# Tracing substitutions in a nanobody designed against a Sen15 domain protein

The target was a tRNA-splicing endonuclease subunit Sen15 domain-containing protein from Agaricomycotina: MDANVHPAFDAVKPLLTKYPATAASLYQTYNDILHAQQWTDLEIIDVPQSGRGVIRGVKPKEELPKLVVPCDLNESLSLGWLSAVFDSISPTPVEVYLGIVSSDSSIVYYRLSKGIVKPPM

The starting nanobody, numbered sequentially rather than by an antibody scheme, was: DVQLVESGGGLVQAGGSLRLSCAASGFTFSIALMYWGRQAPGKGREWVSGIIILIDLTAYASSVKGRFTISRDNAKNTLYLQMNNLKPEDTALYYCAKQADGFSDSVYWGQGTQVTVSS

Predicted starting complex, target first:
């Protein structure tokens, strides 16, 4: 309920109608980022080339904004799809988080560049 | 609890091939971000290869590109590393790893399987 009164929801709502195929993943990721993860300064970016909204915000205890790309586990995702997501955001980001929403509404997040971000060794 | 158990290591002559396996449990394998790493005697751990399983996105260290192939079998919750044209410098303890879920940089590592390449 509180997510629906947050200022960023005004930007989320029209994208739920505009992109029905990714509406559930956007809404569920937005709620998780806002309420569970406690990110601040949320903005929603319309990314028509990828048929979805993308969430920009500030992680707790950090200063610089990060991007979260919502997607559904059942989508047909590919290398080409990922490259297009990076290229469709201006300026082209160095990295994003991919938010993968499963059928039970759980979300797994992975940090990506235009390849795999190497783990700390 | 995340568990990663590597197998398939052994002694092989230079130019030979091995396939490593990593049996995984305690997480949803089909969407995981997983890695292979290795540690040669007297050296630090080196990243070898990685995969985002959901989208089959792979990457390789330059030292193994073209020789090693990361893959998986989602039905068996198993990650693989096919190693071809092995060289003595590939001798190392090879580890399977899983990126922690969420926004953490934490990584779960297995115990490793030894690969020894003789000349």
């Amino acid at each position: 309920m509180d997510a629906n009164v947050h200022p960023a929801f005004d930007a989320v709502k029209p994208l739920l109608t505009k992109y029905p195929a990714t509406a559930a993943s956007l809404y569920q990721t937005y709620n998780d980022i806002l309420h569970a993860q406690q990110w601040t300064d949320l903005e929603i970016i319309d990314v028509p080339q990828s048929g979805r909204g993308v969430i920009r915000g500030v992680k707790p205890k950090e200063e610089l904004p990060k991007l979260v790309v919502p997607c559904d586990l059942n989508e047909s995702l590919s290398l080409g799809w990922l490259s297009a997501v990076f290229d469709s955001i201006s300026p082209t980001p160095v990295e994003v988080y991919l938010g993968i929403v499963s059928s039970d509404s759980s979300i797994v997040y992975y940090r990506l560049s235009k390849g795999i971000v190497k783990p700390p060794m | 609890d995340v568990q990663l158990v590597e197998s398939g290591g052994g002694l092989v002559q230079a130019g030979g091939s091995l396939r490593l396996s990593c049996a995984a449990s305690g997480f949803t394998f089909s969407i995981a971000l997983m890695y292979w790493g290795r540690q040669a005697p007297g050296k630090g751990r080196e990243w070898v290869s990685g995969i985002i399983i959901l989208i089959d996105l792979t990457a390789y260290a330059s030292s193994v590109k073209g020789r090693f192939t990361i893959s998986r079998d989602n039905a068996k919750n198993t990650l693989y590393l096919q190693m071809n044209n092995l060289k003595p410098e590939d001798t190392a303890l090879y580890y399977c790893a899983k990126q922690a879920d969420g926004f953490s940089d934490s990584v779960y590592w297995g115990q490793g399987t030894q690969v020894t390449v003789s000349s």

The site centered on the target's strand from Val108 to Leu112. On one side, the nanobody's CDR2 met a hydrophobic patch around target Leu73, Leu77 and Ile100. On the other, CDR3 reached a pocket lined by target Ile33, Gln37, Trp39, Lys59, Tyr97 and Tyr109, while the framework lay against the target's C-terminal tail.

All structures and binding effects here were computed, not measured. Each mutant was compared with the template, the best design up to that point.

## 1. I55F

I55F, in CDR2, was computed to be favorable and became the template. Binder Ile55 had rested against target Leu77, and the phenylalanine kept that contact while reaching Cys71. Broader hydrophobic coverage may have helped, although binder Gly102 also gained a backbone hydrogen bond to target Tyr109, and some contacts with the tail were lost.

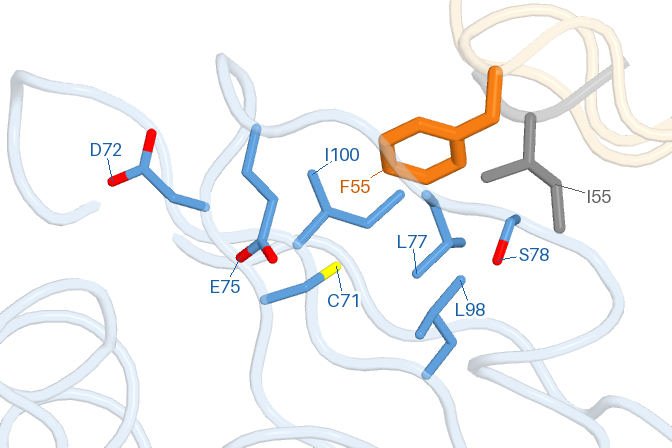
I55F near target Cys71, Leu77 and Ile100, with the old side chain gray, the new one orange and target residues blue. These views use one predicted model apiece and draw its polar contacts as dashes; the text counts only contacts that most of the models share.

## 2. Q99R

The CDR3 substitution Q99R came out as unfavorable in the calculation and was dropped. Binder Gln99 had only grazed target Tyr110 and Arg111. The new arginine put a positive charge close to Arg111, making repulsion the likely cost.

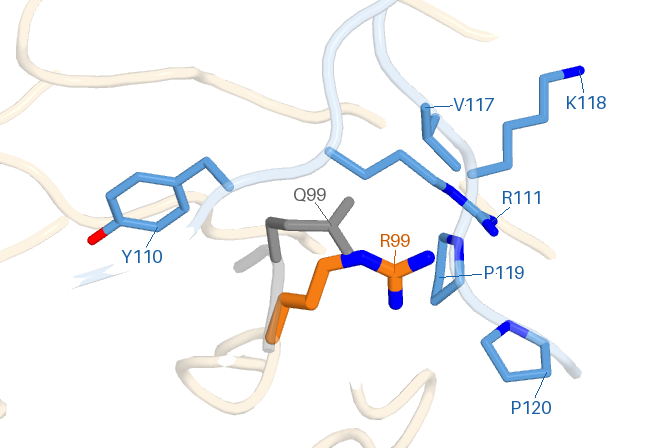
Q99R beside target Tyr110 and Arg111.

## 3. I31R + D105P

Together, I31R + D105P were computed to be favorable, and both entered the template. In CDR1, Arg31 kept the backbone hydrogen bond to target Tyr110 but lost isoleucine's contact with Val108. In CDR3, Pro105 exchanged aspartate's salt bridge with target Arg111 for a backbone hydrogen bond to the same residue. Proline may have steadied the loop, but neither substitution could be credited separately.

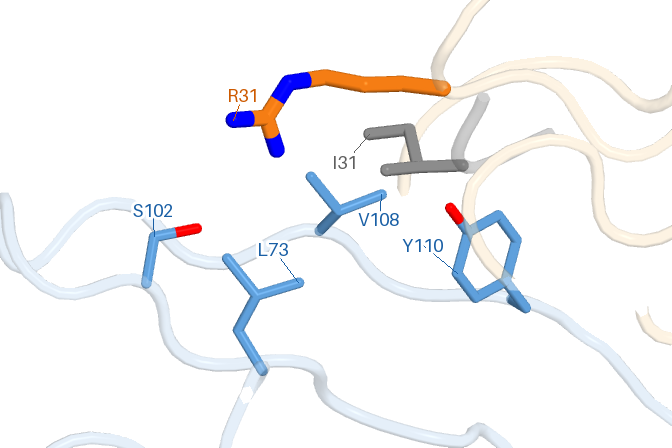
I31R near target Leu73, Val108 and Tyr110.

## 4. I52W

The prediction for I52W was unfavorable, so the template stood. Binder Ile52 had touched target Tyr110, and tryptophan extended from this CDR2 position to Leu77, Leu98, Ile100 and Leu112 as well. However, binder Phe55 lost target Leu73, and binder Ala59 lost target Ile116. The large ring may have gained its contacts at its neighbors' expense.

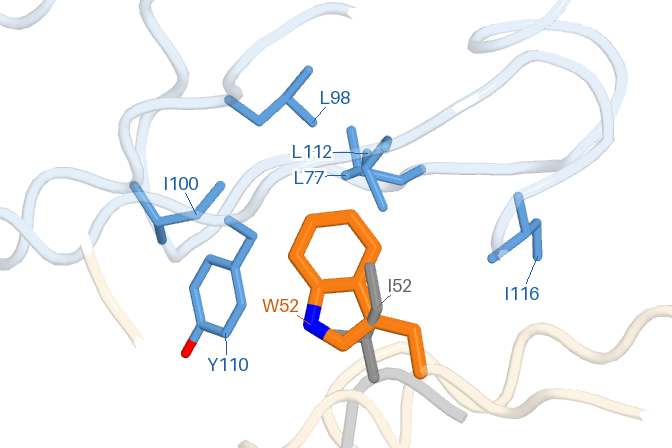
I52W among target Leu77, Leu98, Ile100, Tyr110 and Leu112.

## 5. F103W

F103W was computed to be strongly unfavorable and was discarded. Binder Phe103 had occupied the pocket around target Trp39, Tyr97 and Tyr109, with a backbone hydrogen bond to Lys59. Tryptophan kept most of those neighbors, reached Val68 and hydrogen-bonded to Gln37, but lost the bond to Lys59. The pocket probably accommodated the smaller ring more comfortably.

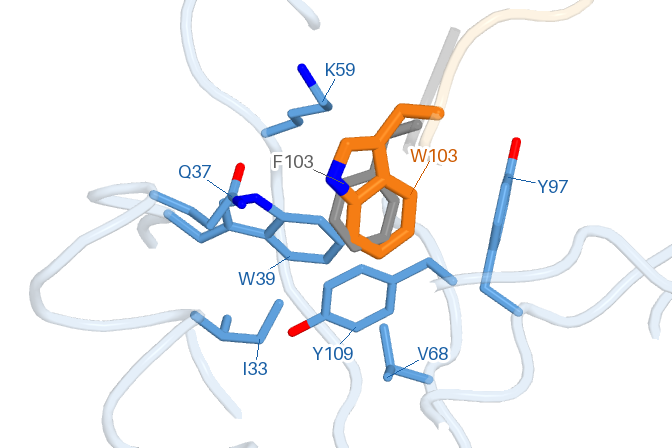
F103W amid target Gln37, Trp39, Lys59, Tyr97 and Tyr109.

## 6. L54V + G102S

The mutant L54V + G102S gave an unfavorable prediction and was not kept. In CDR2, valine still touched target Leu73, as leucine had. In CDR3, serine formed a backbone hydrogen bond to target Tyr109, which glycine had only brushed. Losses elsewhere may have outweighed this: binder Ile52 left target Tyr110, and binder Pro105 lost its bond to target Arg111.

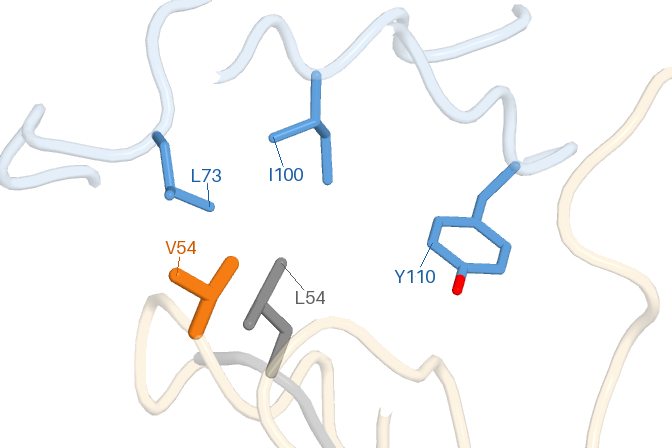
L54V near target Leu73, Ile100 and Tyr110.

## 7. Y35R

In CDR1, Y35R was computed to be markedly unfavorable, and tyrosine stayed. Binder Tyr35 had no consistent target contact in this template, whereas arginine met target Pro119 and hydrogen-bonded to the Val117 backbone. These gains did not explain the result, though partly burying a charge could have been costly.

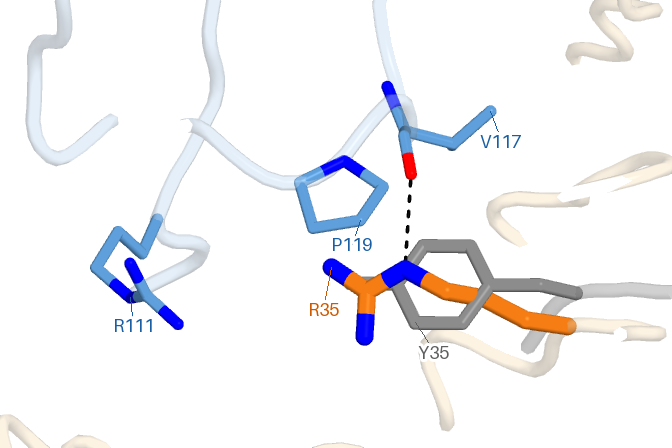
Y35R near target Arg111, Val117 and Pro119.

## 8. R31W + G102R

Pairing R31W + G102R was unfavorable by calculation, leaving the template unchanged. Binder Trp31 retained the backbone bond to target Tyr110 and added contacts with Leu73 and Val108, while binder Phe55 lost its own contact with Leu73. Binder Arg102, like the glycine before it, hardly engaged the target. The penalty could not be assigned to either substitution.

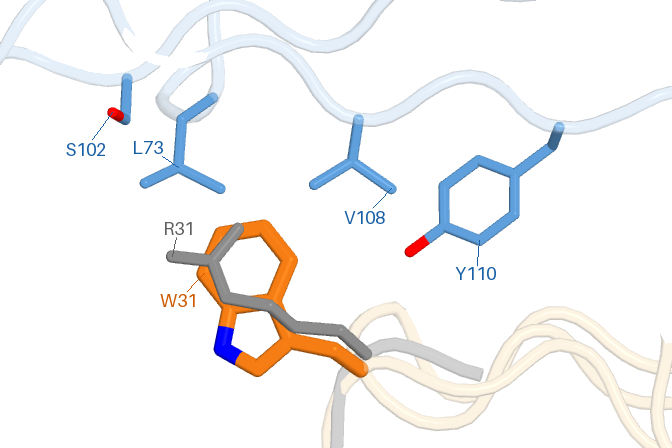
R31W beside target Leu73, Val108 and Tyr110.

## 9. R31L + V107I

R31L + V107I was computed to be unfavorable and was set aside. Binder Leu31 preserved the backbone bond to target Tyr110. In CDR3, Ile107 settled against target Pro119 and Pro120, where valine had made only marginal contact. Nothing in these contacts accounted for the decline.

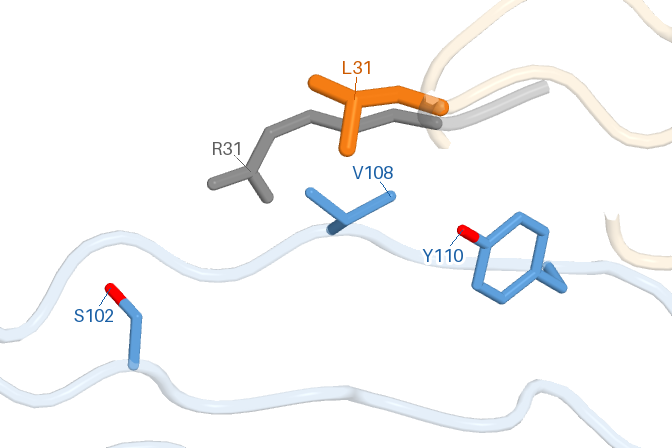
R31L near target Ser102, Val108 and Tyr110.

## 10. F55I

The reversion F55I was computed to be favorable, giving a template that carried only I31R + D105P. Binder Phe55 had covered target Leu73, Leu77 and Ile100. Isoleucine kept just Leu77, while neighboring binder Leu54 took over Ile100. Since phenylalanine had been preferred in the starting design, the choice here apparently depended on the other loops.

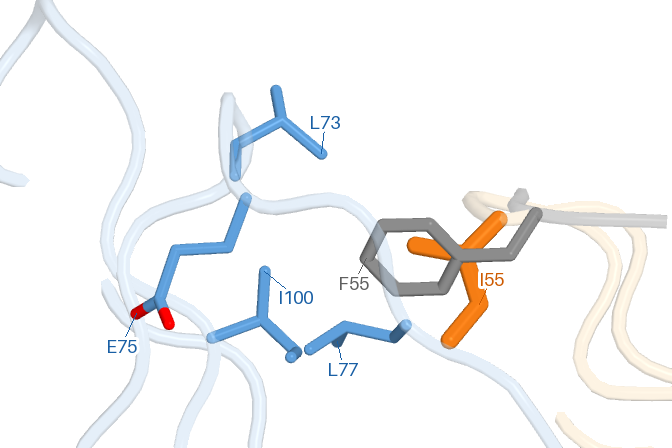
F55I among target Leu73, Leu77 and Ile100.

## 11. R31T + V107I

For R31T + V107I the computed effect was neutral, and the template was retained. Binder Thr31 touched target Val108 and bonded through its backbone to Tyr110, just as arginine did in this template. Binder Ile107 reached target Pro120, whereas valine had only skimmed Arg111. A small polar residue thus seemed acceptable at position 31, at least in this pairing.

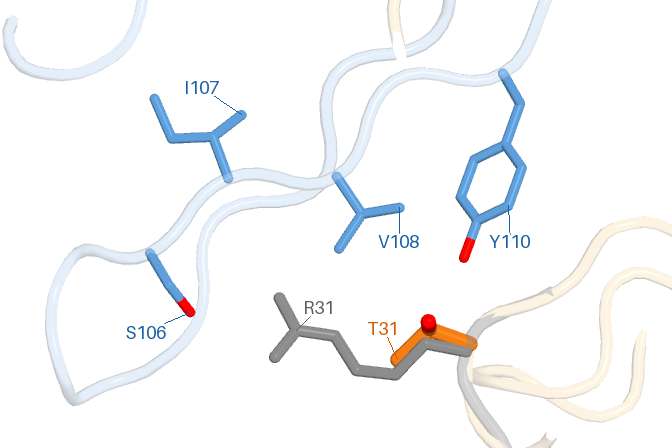
R31T near target Ser106, Val108 and Tyr110.

## 12. R31L + S104E

R31L + S104E was computed to be severely unfavorable and went no further. In the template, binder Arg31 had engaged target Val108 and Tyr110, and binder Ser104 had lightly touched target Arg111. The mutant could not be placed reliably on the target, so there were no new contacts to interpret.

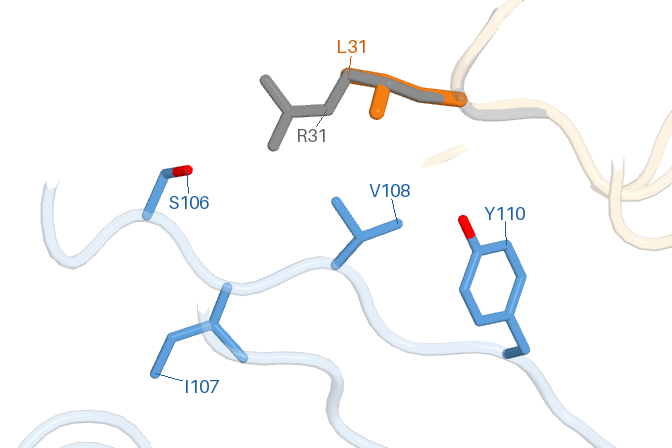
R31L, with the mutant overlaid on the template's pose, near target Val108 and Tyr110.

## 13. R31V

On its own, R31V produced a strongly unfavorable prediction, so arginine remained. Binder Arg31 had contacted target Val108 and Tyr110, but with valine the binding arrangement was uncertain. The contrast with similarly shaped threonine hinted that polarity suited this position. That inference was tentative, since threonine came with a second substitution and the original isoleucine had been accommodated.

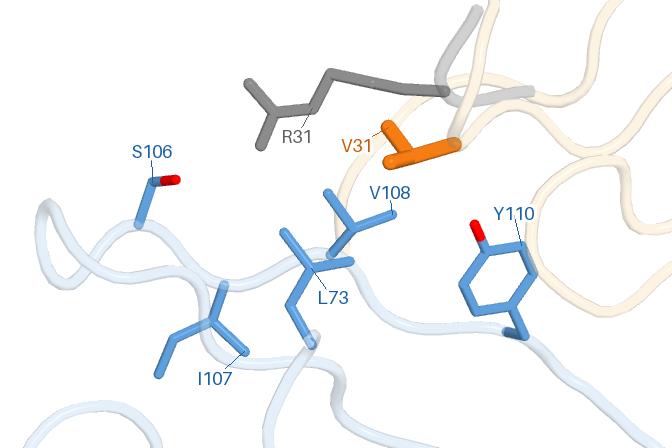
R31V with target Leu73, Val108 and Tyr110.

## 14. L33N

L33N, in CDR1, was computed to be highly unfavorable and was rejected. Asparagine kept leucine's contact with target Tyr110 and added a hydrogen bond to the Arg111 backbone. However, binder Ile52, Leu54 and Ile55 lost target Val117, Ile100 and Leu77, respectively. The polar amide may have disturbed a hydrophobic cluster worth more than the new bond.

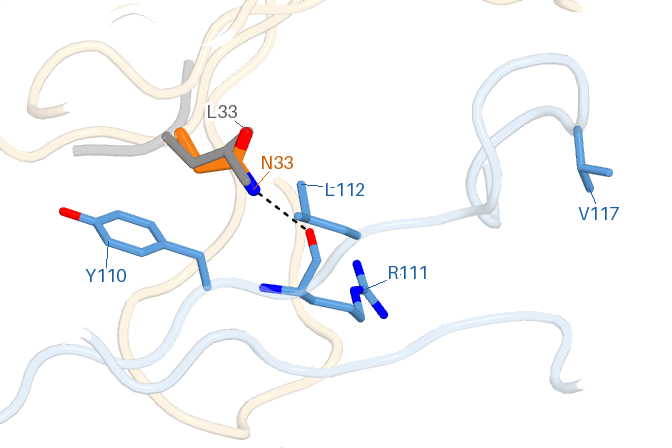
L33N beside target Tyr110, Arg111 and Leu112.

## 15. I55L

The calculation found I55L essentially neutral, and isoleucine was kept. Binder residue 55 moved its contact from target Leu77 to Ile100, which binder Leu54 gave up. This looked like a redistribution of hydrophobic contact without net benefit.

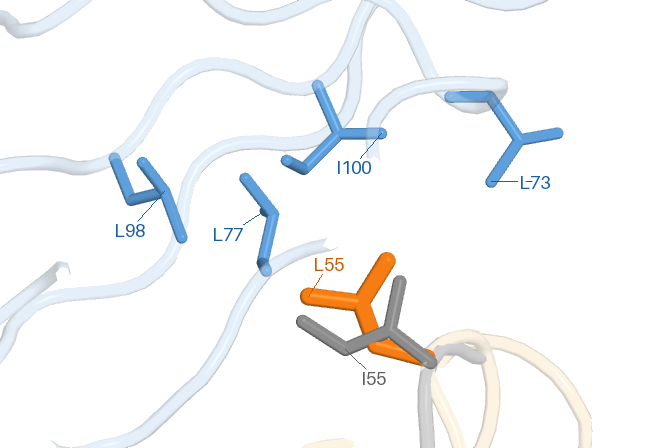
I55L among target Leu73, Leu77 and Ile100.

## 16. I52L + F103Y

I52L + F103Y was computed to be sharply unfavorable and was not adopted. Binder Leu52 held target Tyr110 but lost isoleucine's contacts with Leu112 and Val117. Binder Tyr103 preserved phenylalanine's pocket contacts while introducing a hydroxyl. Either looser packing at 52 or burial of that polar group could have been responsible.

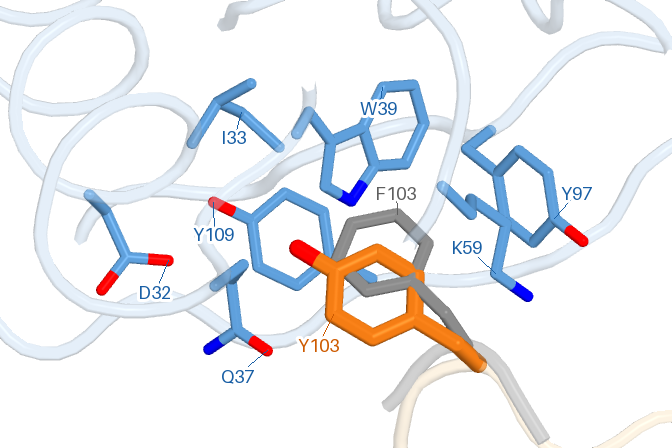
F103Y amid target Ile33, Gln37, Trp39, Tyr97 and Tyr109.

## 17. L54W + Q99V

A strongly unfavorable prediction followed L54W + Q99V, and the template held. Binder Trp54 extended beyond leucine's partners, target Leu73 and Ile100, to target Ser102 and Val108. Binder Val99 lost glutamine's contact with target Arg111 and the hydrogen bond to its backbone. The nanobody also shifted on the target, perhaps through added bulk, the missing bond or both.

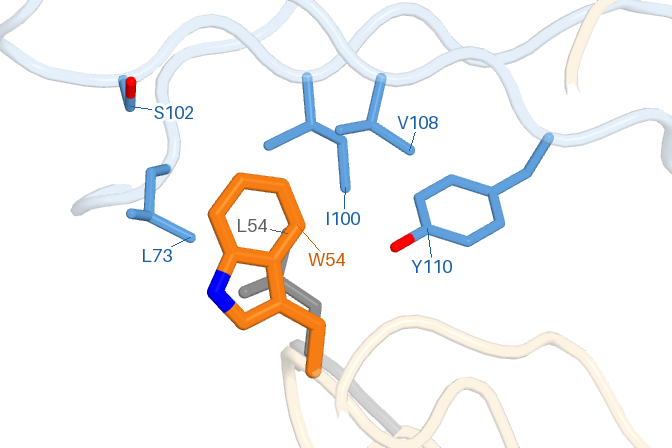
L54W near target Leu73, Ile100, Ser102 and Val108.

## 18. Y35E + Q99W

Y35E + Q99W was computed to be very unfavorable and was not retained. Binder Glu35 touched target Pro119, as tyrosine had. Binder Trp99 lay against target Lys118 and Pro120, abandoning glutamine's bond to Arg111, and binder Pro105 lost its bond to that residue too. Weaker anchoring there was a plausible cause, though the new charge at 35 may have contributed.

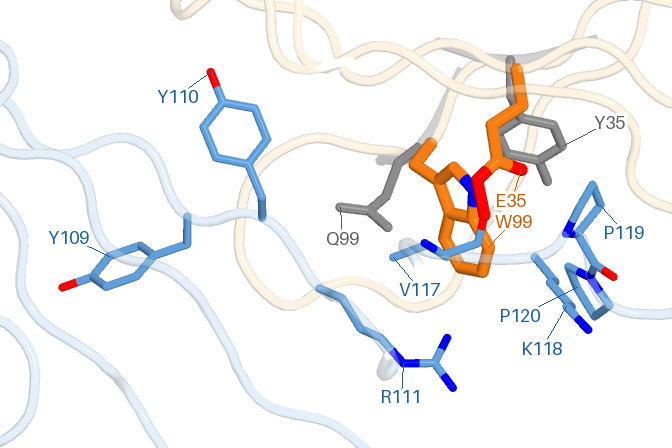
Y35E + Q99W near target Arg111, Lys118, Pro119 and Pro120.

## The final design and what the target favors

The best design carried I31R + D105P and was computed to be far more favorable than the start: DVQLVESGGGLVQAGGSLRLSCAASGFTFSRALMYWGRQAPGKGREWVSGIIILIDLTAYASSVKGRFTISRDNAKNTLYLQMNNLKPEDTALYYCAKQADGFSPSVYWGQGTQVTVSS

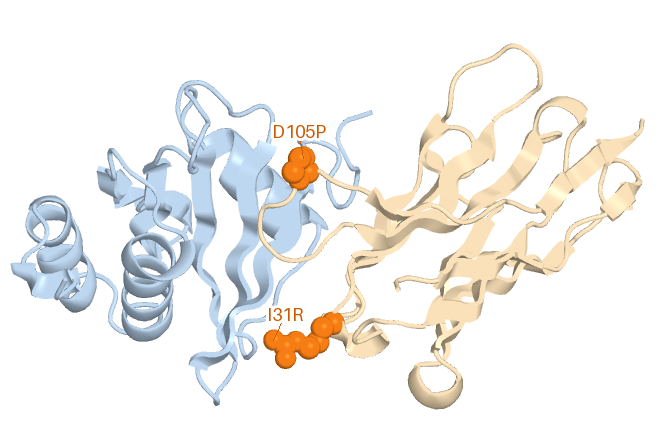
The final complex, with the target pale blue, the binder pale orange and the I31R + D105P side chains as orange spheres.

In this confidently modelled interface, the predictions favored hydrogen bonds along the target's central strand. The backbone of binder Arg31 bonded to target Tyr110, while binder Gln99 and Pro105 held target Arg111. Arginine, or possibly threonine, suited position 31, and phenylalanine was preferred at 103 for the pocket around target Trp39.

Across the hydrophobic patch and adjoining strand, they favored medium-sized aliphatic side chains: binder Leu33, Ile52 and Leu54, with isoleucine or leucine at 55. Binder Tyr35, Trp47, Leu57 and Ala59 covered the target's tail, although only Tyr35 among them was varied.

The predictions argued against tryptophan at binder position 52 or 103, valine at 31, asparagine at 33, and arginine at 35 or 99. They favored preserving the fit of neighboring residues and the bonds to target Arg111 over adding contacts with a larger side chain.